# Swapping side chains in an antibody Fv against an acyl carrier protein

The starting design is an antibody Fv modelled against helices and loops of an acyl carrier protein from Burkholderiales. All structures and binding outcomes here are computed predictions, not laboratory measurements.

Target: MTTTTLAGIRQAVIDSVQAIAPEADFAALDPRRPFREELDLDSFDFLNVLIELHARLGVEIPEADYARVGTLEALLAYLAARLDARSGP

Starting design: VH: QVHLQQSGAELMKPGASVKISCKATGYNIAIYSTEWVKQRPGHGLEWLGEINPLIEWTHYNEKFKGKATFTTDTSSNTAYMQLSSLTSEDSAVYYCSRDVPESGMDYWGQGTSVTVSS VL: DIVMTQATPSIPVTPGESVSISCRSNKSLLDSMGNTKLYWFLQRPGQSPRLLIFRASNRFSGVPDRFSGSGSGTAFTLRISRVEAADVGIYFCLQDLERPATFGAGTKLELK

Structure prediction before any mutation:
């Protein structure tokens, strides 16, 4: 049985973004601003981040939801809900 | 059923500190931002800041930096705000609210009245 | 800081009338994802604020359809058709585009 934690989801997002933008500084990223702008990602980069997330978490984000996941805050909340994630160590 | 239950009214002396609790039911407080808002008669609503455990984010309104401190206890599903070095300017009703990315500050606690005596 | 202005502090109304409440910002509230970060709340006497409208024009769950929001950029309107006694209270707009989030001073809806 695989248990998905909130810390695990956050780390998977960090890892997926850094696979595409290796020098991303998450301590400096404003989680309520569009991360494409914060990290200077084009539309291909955005799609590749979502591909990385699918590989790591098994969640496919449909195109209809792209506008809902444009900030770090919104993306993490979306993934937590899709995975029914829980707090943990 | 989303609900935010705040701790009761506080009568405090100047210079003391007070800690207000905001217990969430119906959702996991670790996932969404908890917002704190101050209301005094004649001063409307003032945003104090926010905390979000999932994204490890805490942001204070510069006006209240050093006055307010936000924490969460995910095991009890409760957010806290501490007010330090109380003065009469801190006498107000304080609200917590859940902020979700889609709809914003959608559910609010009932408010906690803090009165600082002279 | 973004300044939110509700120029009208109080509006007297008779039940059954329609009313419009205005809110202006000193900066566009449209973000780069196309979302307008403007929200409307009602605070009835003795109660906490209640969300009515999010992102300028979307009614929150459980809010009657006689409430509607409109506007874009820097000018926004909350319209209440067929006002009821339960609608009395103070209406606040809020921007959440930039930190600190800021509220308008409020517009009180009163029965004549």
């Amino acid at each position: 049985m695989t248990t998905t934690t909130l810390a695990g989801i956050r780390q998977a997002v960090i890892d997926s973004v850094q696979a595409i933008a290796p020098e991303a500084d998450f301590a400096a990223l404003d989680p309520r601003r569009p991360f494409r702008e914060e990290l200077d990602l084009d539309s291909f980069d955005f799609l590749n981040v979502l591909i990385e997330l699918h590989a790591r978490l098994g969640v496919e984000i449909p195109e209809a939801d792209y506008a809902r996941v444009g900030t770090l805050e919104a993306l993490l909340a979306y993934l937590a809900a899709r995975l029914d994630a829980r707090s943990g160590p | 059923q989303v609900h935010l239950q705040q701790s009761g009214a506080e009568l405090m002396k100047p210079g003391a500190s007070v800690k207000i609790s905001c217990k969430a039911t119906g959702y996991n407080i670790a996932i969404y931002s908890t917002e704190w808002v101050k209301q005094r008669p004649g001063h409307g609503l003032e945003w104090l800041g926010e905390i979000n455990p999932l994204i490890e984010w805490t942001h204070y309104n510069e006006k209240f930096k050093g006055k307010a401190t936000f924490t969460t206890d995910t095991s009890s599903n409760t957010a806290y705000m501490q007010l330090s070095s109380l003065t009469s300017e801190d006498s107000a009703v304080y609200y917590c609210s859940r902020d979700v990315p889609e709809s914003g500050m959608d559910y609010w606690g009932q408010g906690t009245s803090v009165t600082v005596s002279s | 800081d973004i300044v939110m202005t509700q120029a009208t502090p109080s509006i007297p109304v008779t039940p059954g009338e329609s009313v419009s409440i205005s809110c202006r910002s000193n900066k566009s509230l449209l973000d780069s994802m196309g979302n307008t970060k403007l929200y409307w709340f009602l605070q009835r006497p003795g109660q906490s604020p209640r969300l009515l409208i999010f992102r300028a024009s979307n009614r929150f769950s459980g809010v009657p359809d006689r409430f509607s929001g409109s506007g874009s950029g820097t000018a926004f309107t909350l319209r209440i058709s067929r006002v009821e006694a339960a609608d009395v209270g103070i209406y606040f707009c809020l921007q959440d585009l930039e930190r600190p989030a800021t509220f308008g001073a409020g517009t009180k809806l009163e029965l004549k």

Residues are numbered sequentially along each chain, rather than by an antibody scheme. Target Arg32 forms salt bridges with heavy-chain Glu35, Glu50 and Asp99 and light-chain Asp96. In the second heavy-chain binding loop, Leu54 rests against target Leu6 and Leu76, Glu56 pairs with target Arg10, and Trp57 covers target Asp30 and Pro31. Light-chain Ser32 and Met33 reach target Glu37 and Pro34, respectively.

## Trial 1: heavy-chain E56R + light-chain D96G

Predicted binding by the E56R + D96G variant trails that of the starting design. Heavy-chain Arg56 puts a positive charge beside target Arg10, where glutamate formed a salt bridge, and light-chain Gly96 gives up the bridge to target Arg32. Either change could contribute.

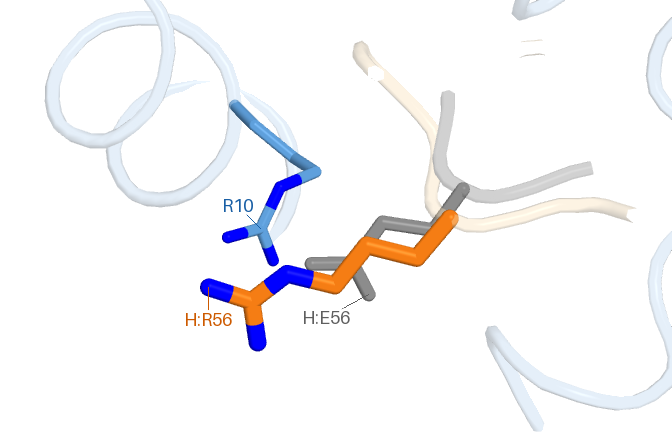
Heavy-chain E56R beside target Arg10, with the old side chain gray, the new one orange and target residues blue. Dashes in these pictures mark polar contacts in a single prediction; the text goes by what most predictions agree on, which may be fewer bonds.

## Trial 2: heavy-chain Y32I + N52H + I55F

In the Y32I + N52H + I55F variant, predicted recognition is poorer than in the starting design. Heavy-chain His52 gains a hydrogen bond to target Glu73, and Phe55 reaches target Leu72. However, heavy-chain Ile31 and Ile32 both leave target Ala77, and Ser33 loses its bond to Glu73, perhaps outweighing those gains.

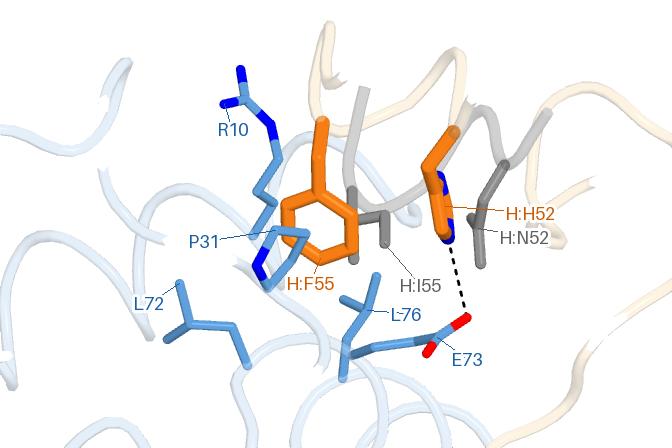
Heavy-chain I55F and N52H near target Pro31, Leu72, Glu73 and Leu76.

## Trial 3: heavy-chain Y32V + light-chain R99K

Should the binder carry Y32V + R99K, its predicted affinity falls sharply. Heavy-chain Val32 lacks the tyrosine's contact with target Ala77, while light-chain Lys99 keeps a positive charge beside target Arg32. These modest changes do not explain so large a drop.

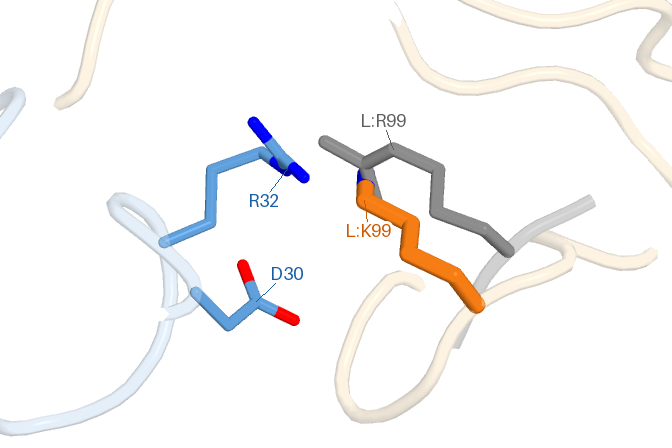
Light-chain R99K near target Asp30 and Arg32.

## Trial 4: heavy-chain L54F + light-chain M33L

With L54F + M33L, predicted affinity rises. Heavy-chain Phe54 keeps the leucine's contacts with target Leu6 and Leu76 and also lies against Ile9, Arg10 and Ala80, suggesting that the ring fills this largely hydrophobic patch more completely. Light-chain Leu33 retains target Pro34 and adds Gly70. The pair is carried forward as the best design so far.

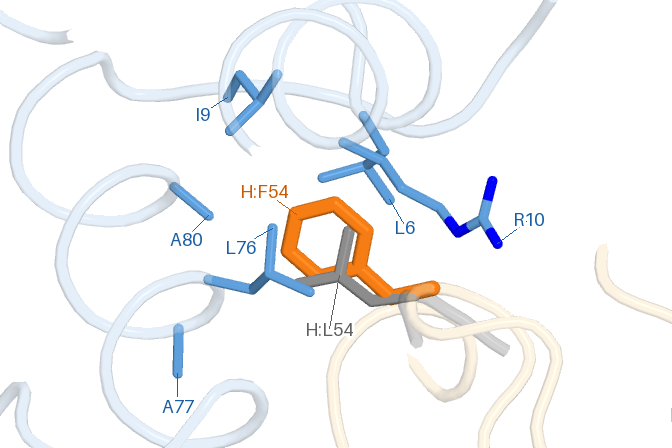
Heavy-chain L54F among target Leu6, Ile9, Arg10, Leu76 and Ala80.

## Trial 5: heavy-chain F54D + light-chain D96W

The binder carrying F54D + D96W is predicted to underperform the best design so far by a wide margin. Heavy-chain Asp54 only grazes the patch the ring covered, and a carboxylate is a poor partner for leucines. Light-chain Trp96 leans on target Arg32 but cannot form a salt bridge.

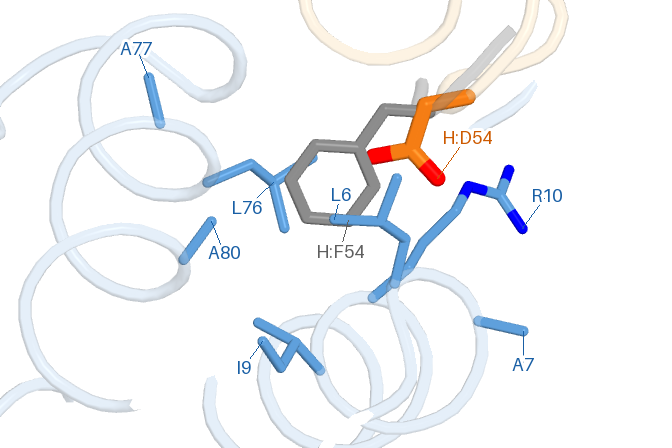
Heavy-chain F54D near target Leu6, Ala7, Arg10 and Leu76.

## Trial 6: heavy-chain Y32R + light-chain S32G + L33G

Modelled engagement by the Y32R + S32G + L33G variant wanes markedly. Light-chain Gly32 holds target Glu37 only through its backbone, while Gly33 loses target Gly70 and nearly all contact with Pro34. The glycines probably leave this loop less snug and more flexible. Heavy-chain Arg32, like the tyrosine, merely brushes target Ala77.

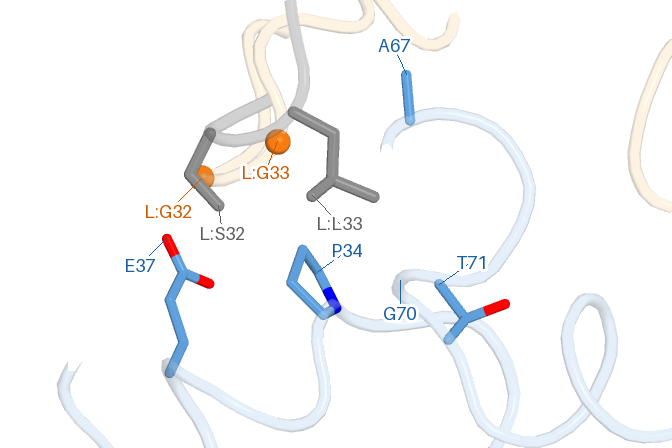
Light-chain S32G and L33G near target Pro34, Glu37 and Gly70.

## Trial 7: heavy-chain A30M + E35W

Predicted binding by the A30M + E35W variant trails that of the best design so far. Heavy-chain Met30 makes fuller contact with target Leu6, but Trp35 gives up the salt bridge to target Arg32. The lost charge pair plausibly outweighs the added packing.

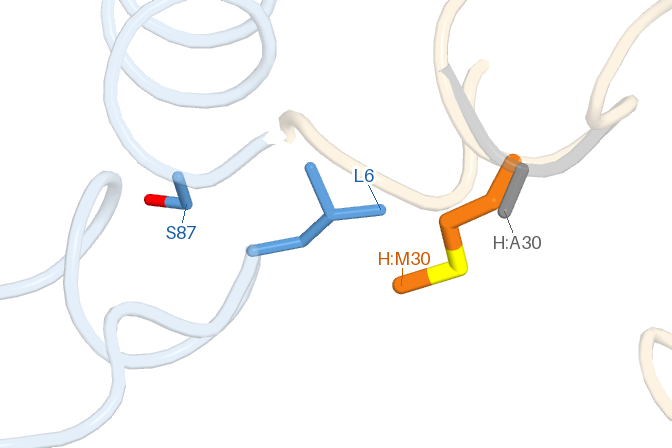
Heavy-chain A30M near target Leu6 and Ser87.

## Trial 8: heavy-chain F54Y + D99S

In the F54Y + D99S variant, predicted recognition about equals that of the best design so far, which is retained. Heavy-chain Tyr54 covers most of the same patch, losing target Ile9 but hydrogen bonding to the backbone of Leu76. Heavy-chain Ser99 sheds both an attraction to target Arg32 and a likely repulsion from Glu73, which may cancel.

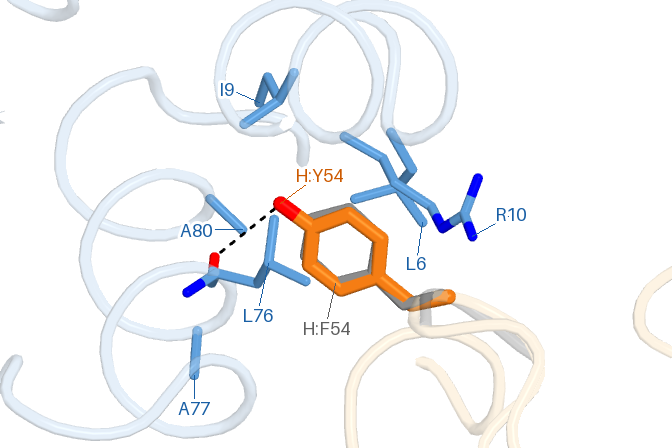
Heavy-chain F54Y among target Leu6, Ile9, Arg10, Leu76 and Ala80.

## Trial 9: heavy-chain Y32K + F54M + E56D

Should the binder carry Y32K + F54M + E56D, its predicted affinity falls steeply. Heavy-chain Met54 still meets target Leu76 but loses Leu6, Ile9 and Ala80, so hydrophobicity alone may not suffice. The shorter heavy-chain Asp56 no longer forms the salt bridge to target Arg10, and Lys32 finds no lasting partner.

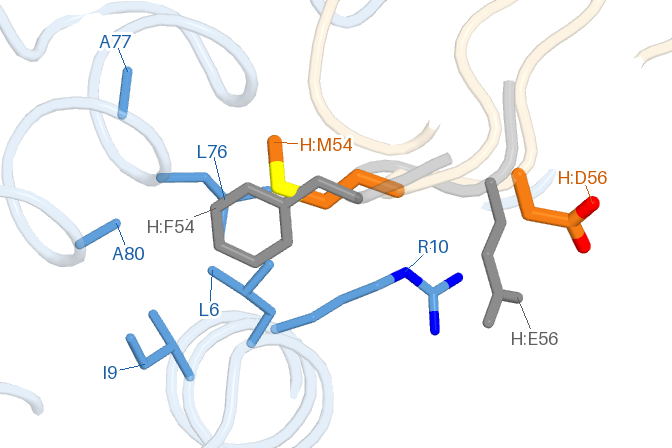
Heavy-chain F54M and E56D near target Leu6, Arg10 and Leu76.

## Trial 10: heavy-chain N52R + W57M + light-chain S32M

With N52R + W57M + S32M, predicted affinity falls a long way. Heavy-chain Arg52 pairs with target Glu73 but brings positive charge near target Arg32. Heavy-chain Met57 trades target Asp30 for Ala27, and light-chain Met32 loses the hydrogen bond to target Glu37. The new salt bridge apparently cannot cover these costs.

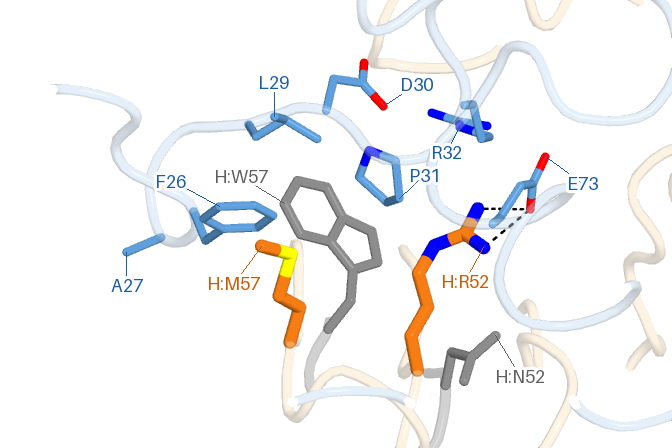
Heavy-chain W57M and N52R near target Ala27, Asp30, Pro31, Arg32 and Glu73.

## Trial 11: light-chain D96S + L97Y + E98D

The binder carrying D96S + L97Y + E98D is predicted to outperform the best design so far, and replaces it. Light-chain Asp98 forms a salt bridge with target Arg33, where glutamate had no stable contact, and Tyr97 brushes the same arginine. Light-chain Ser96 surrenders the bridge to target Arg32. Spreading acidic partners between the arginines may be preferable to crowding one.

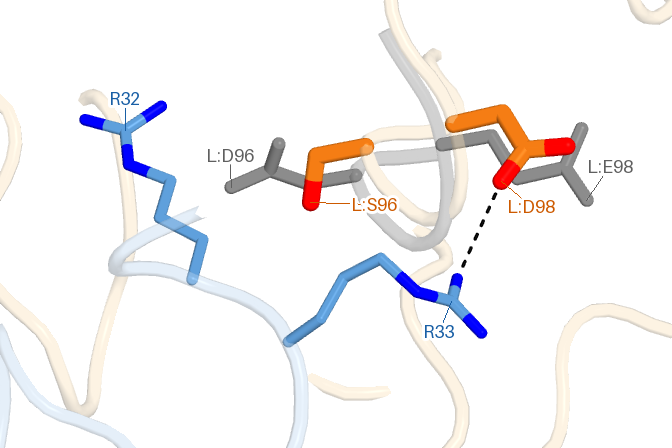
Light-chain E98D and D96S beside target Arg32 and Arg33.

## Trial 12: heavy-chain P101L + light-chain D31L

Modelled engagement by the P101L + D31L variant wanes severely, and the complex cannot be placed reliably. Heavy-chain Pro101 had rested against target Glu73, Ala74 and Ala77, and light-chain Asp31 against target Pro34. Losing the proline may reshape its loop, but the cause remains uncertain.

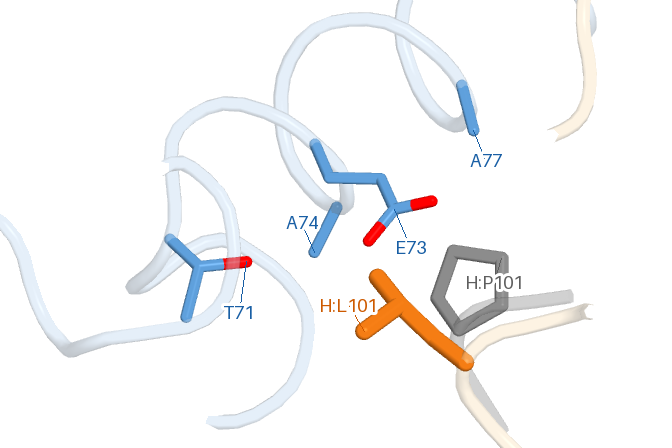
Heavy-chain P101L near target Thr71, Glu73, Ala74 and Ala77.

## Trial 13: heavy-chain W57I + D99Q + light-chain S32F

Predicted binding by the W57I + D99Q + S32F variant trails far behind the best design so far. Heavy-chain Ile57 keeps target Pro31 but loses Asp30, and Gln99 drops the salt bridge to target Arg32. Light-chain Phe32 touches target Pro34 and Glu37 but lacks the hydroxyl that bonded to the glutamate.

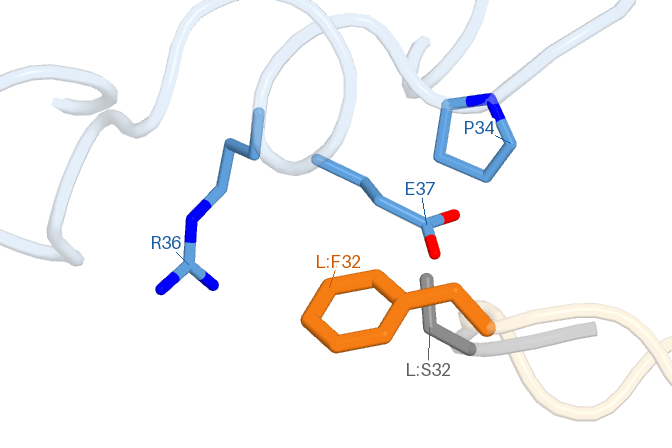
Light-chain S32F near target Pro34, Arg36 and Glu37.

## Trial 14: heavy-chain F54P + I55F + light-chain D31S

In the F54P + I55F + D31S variant, predicted recognition is much poorer than in the best design so far. Heavy-chain Pro54 keeps target Leu76 but uncovers most of the hydrophobic patch, a likely cost. Heavy-chain Phe55 trades target Glu73 for Leu72, neighboring Glu56 loses target Arg10, and light-chain Ser31 leaves target Pro34.

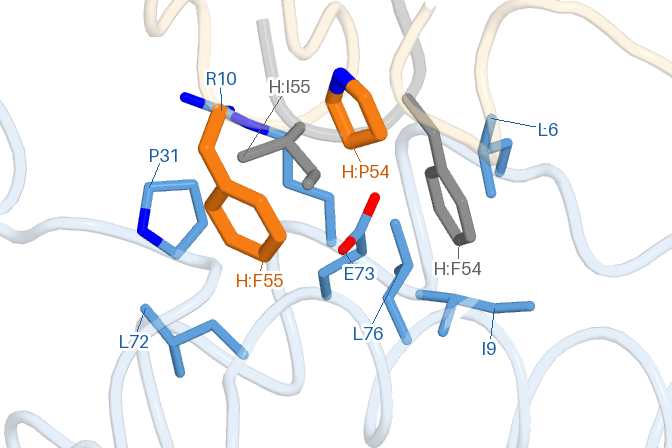
Heavy-chain I55F and F54P near target Leu6, Arg10, Pro31, Leu72 and Leu76.

## Trial 15: heavy-chain I55T + E56N + light-chain D98Y

Should the binder carry I55T + E56N + D98Y, its predicted affinity holds roughly steady, and the swaps are not kept. Heavy-chain Thr55 retains target Pro31 and Glu73 but loses Leu76. Heavy-chain Asn56 and light-chain Tyr98 forfeit the salt bridges to target Arg10 and Arg33. Either those bridges are dispensable or the threonine compensates.

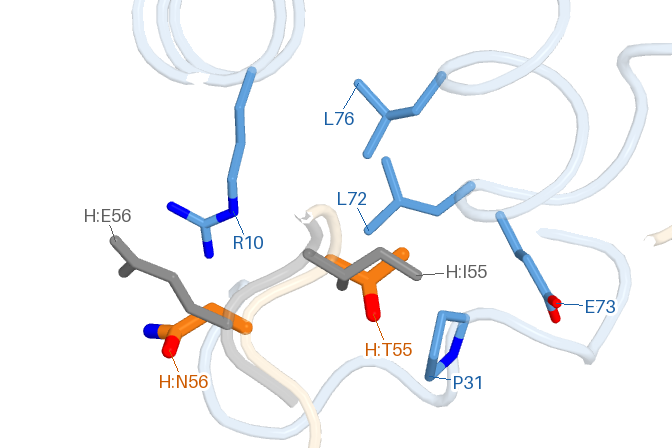
Heavy-chain I55T and E56N near target Arg10, Pro31, Glu73 and Leu76.

## Trial 16: heavy-chain I55R + D99H + light-chain R99E

With I55R + D99H + R99E, predicted affinity plunges, and no dependable arrangement emerges. Heavy-chain Arg55 introduces a long, charged side chain where isoleucine fitted against target Pro31 and Leu76. The other swaps remove heavy-chain Asp99, which paired with target Arg32, and light-chain Arg99, which by now paired with target Asp30.

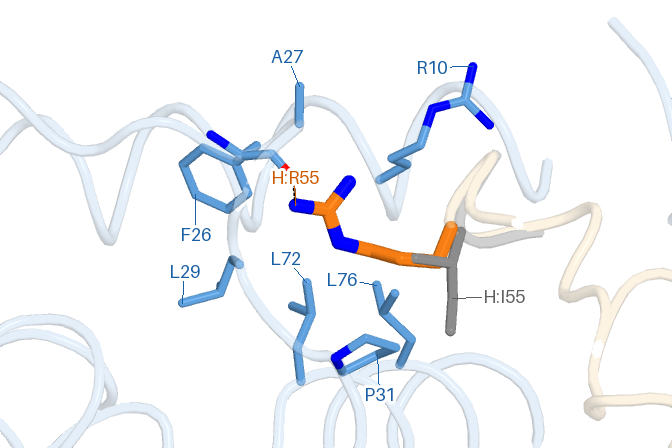
Heavy-chain I55R near target Arg10, Pro31, Leu72 and Leu76.

## Trial 17: heavy-chain I55R + E56Y

The binder carrying I55R + E56Y is predicted to underperform the best design so far greatly, again without a trustworthy placement. Heavy-chain Tyr56 cannot preserve the salt bridge to target Arg10, but that loss was tolerated in trial 15. Suspicion therefore falls on the recurring heavy-chain Arg55, although it is never tested alone.

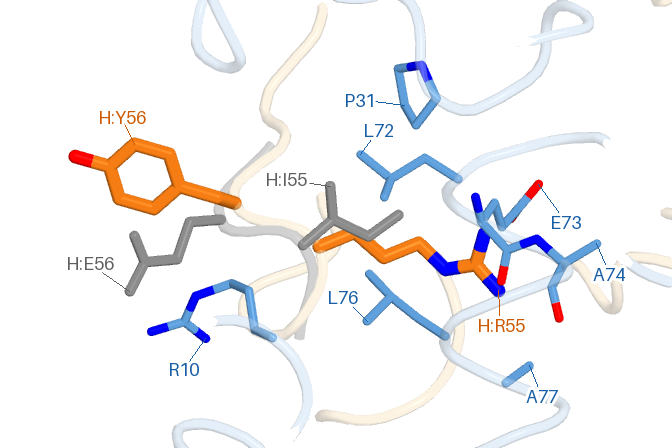
Heavy-chain I55R and E56Y, laid onto the earlier design's pose, near target Arg10, Pro31, Glu73 and Leu76.

## Trial 18: heavy-chain I55T + T58I + light-chain D31N

Modelled engagement by the I55T + T58I + D31N variant intensifies, and these swaps are kept. Heavy-chain Thr55 again meets target Pro31 and Glu73 without Leu76, while Asn52 gains a hydrogen bond to Glu73 and Glu50 settles against target Arg32. Heavy-chain position 58 stays off the target, and light-chain Asn31 leaves target Pro34. The benefit may be indirect, with the smaller threonine letting its neighbors fit better.

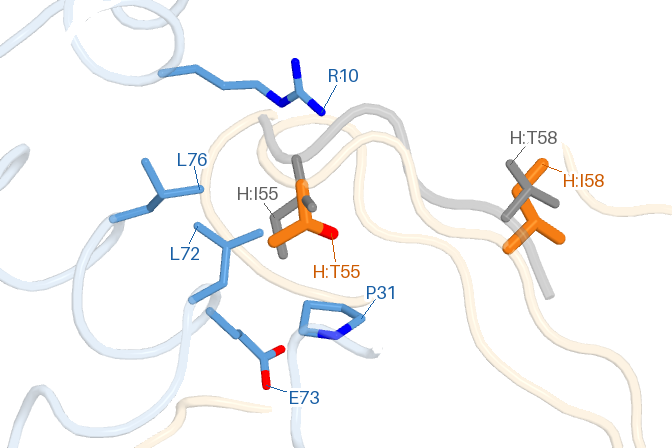
Heavy-chain I55T and T58I near target Pro31, Glu73 and Leu76.

## The final design

The best design overall combines heavy-chain L54F + I55T + T58I with light-chain D31N + M33L + D96S + L97Y + E98D. It is predicted to bind far better than the start, with a confidently modelled interface.

Final design: VH: QVHLQQSGAELMKPGASVKISCKATGYNIAIYSTEWVKQRPGHGLEWLGEINPFTEWIHYNEKFKGKATFTTDTSSNTAYMQLSSLTSEDSAVYYCSRDVPESGMDYWGQGTSVTVSS VL: DIVMTQATPSIPVTPGESVSISCRSNKSLLNSLGNTKLYWFLQRPGQSPRLLIFRASNRFSGVPDRFSGSGSGTAFTLRISRVEAADVGIYFCLQSYDRPATFGAGTKLELK

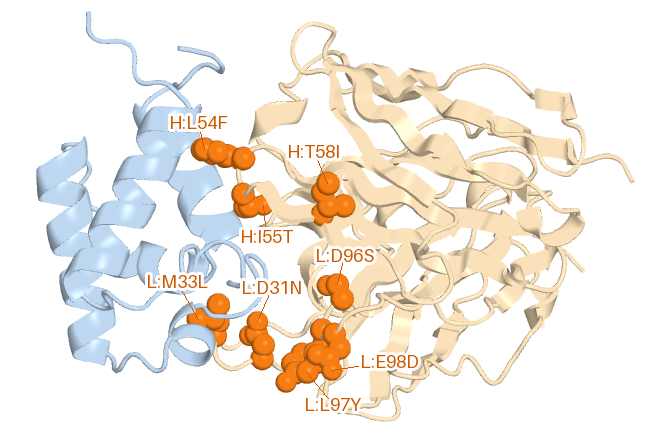
The whole final complex, with the target pale blue, the binder pale orange and side chains that differ from the start as orange spheres.

## What this target wants from a binder

The predictions favor an aromatic ring at heavy-chain 54, covering the patch around target Leu6 and Leu76, and a compact, uncharged neighbor at 55. They favor acidic partners for target Arg32, notably heavy-chain Glu35 and Glu50, with heavy-chain Glu56 and light-chain Asp98 serving target Arg10 and Arg33. Not every salt bridge appears essential.

Around this core, the preferred designs keep heavy-chain Trp57 over target Pro31, heavy-chain Pro101 against the helix bearing target Ala74, light-chain Ser32 bonded to target Glu37, and light-chain Leu33 against target Pro34.

The predictions argue against nonaromatic replacements for heavy-chain Phe54, bulky residues at heavy-chain 55, added positive charge beside the target's arginines, and glycines at light-chain 32 and 33. Because every trial combines swaps, each preference remains an inference.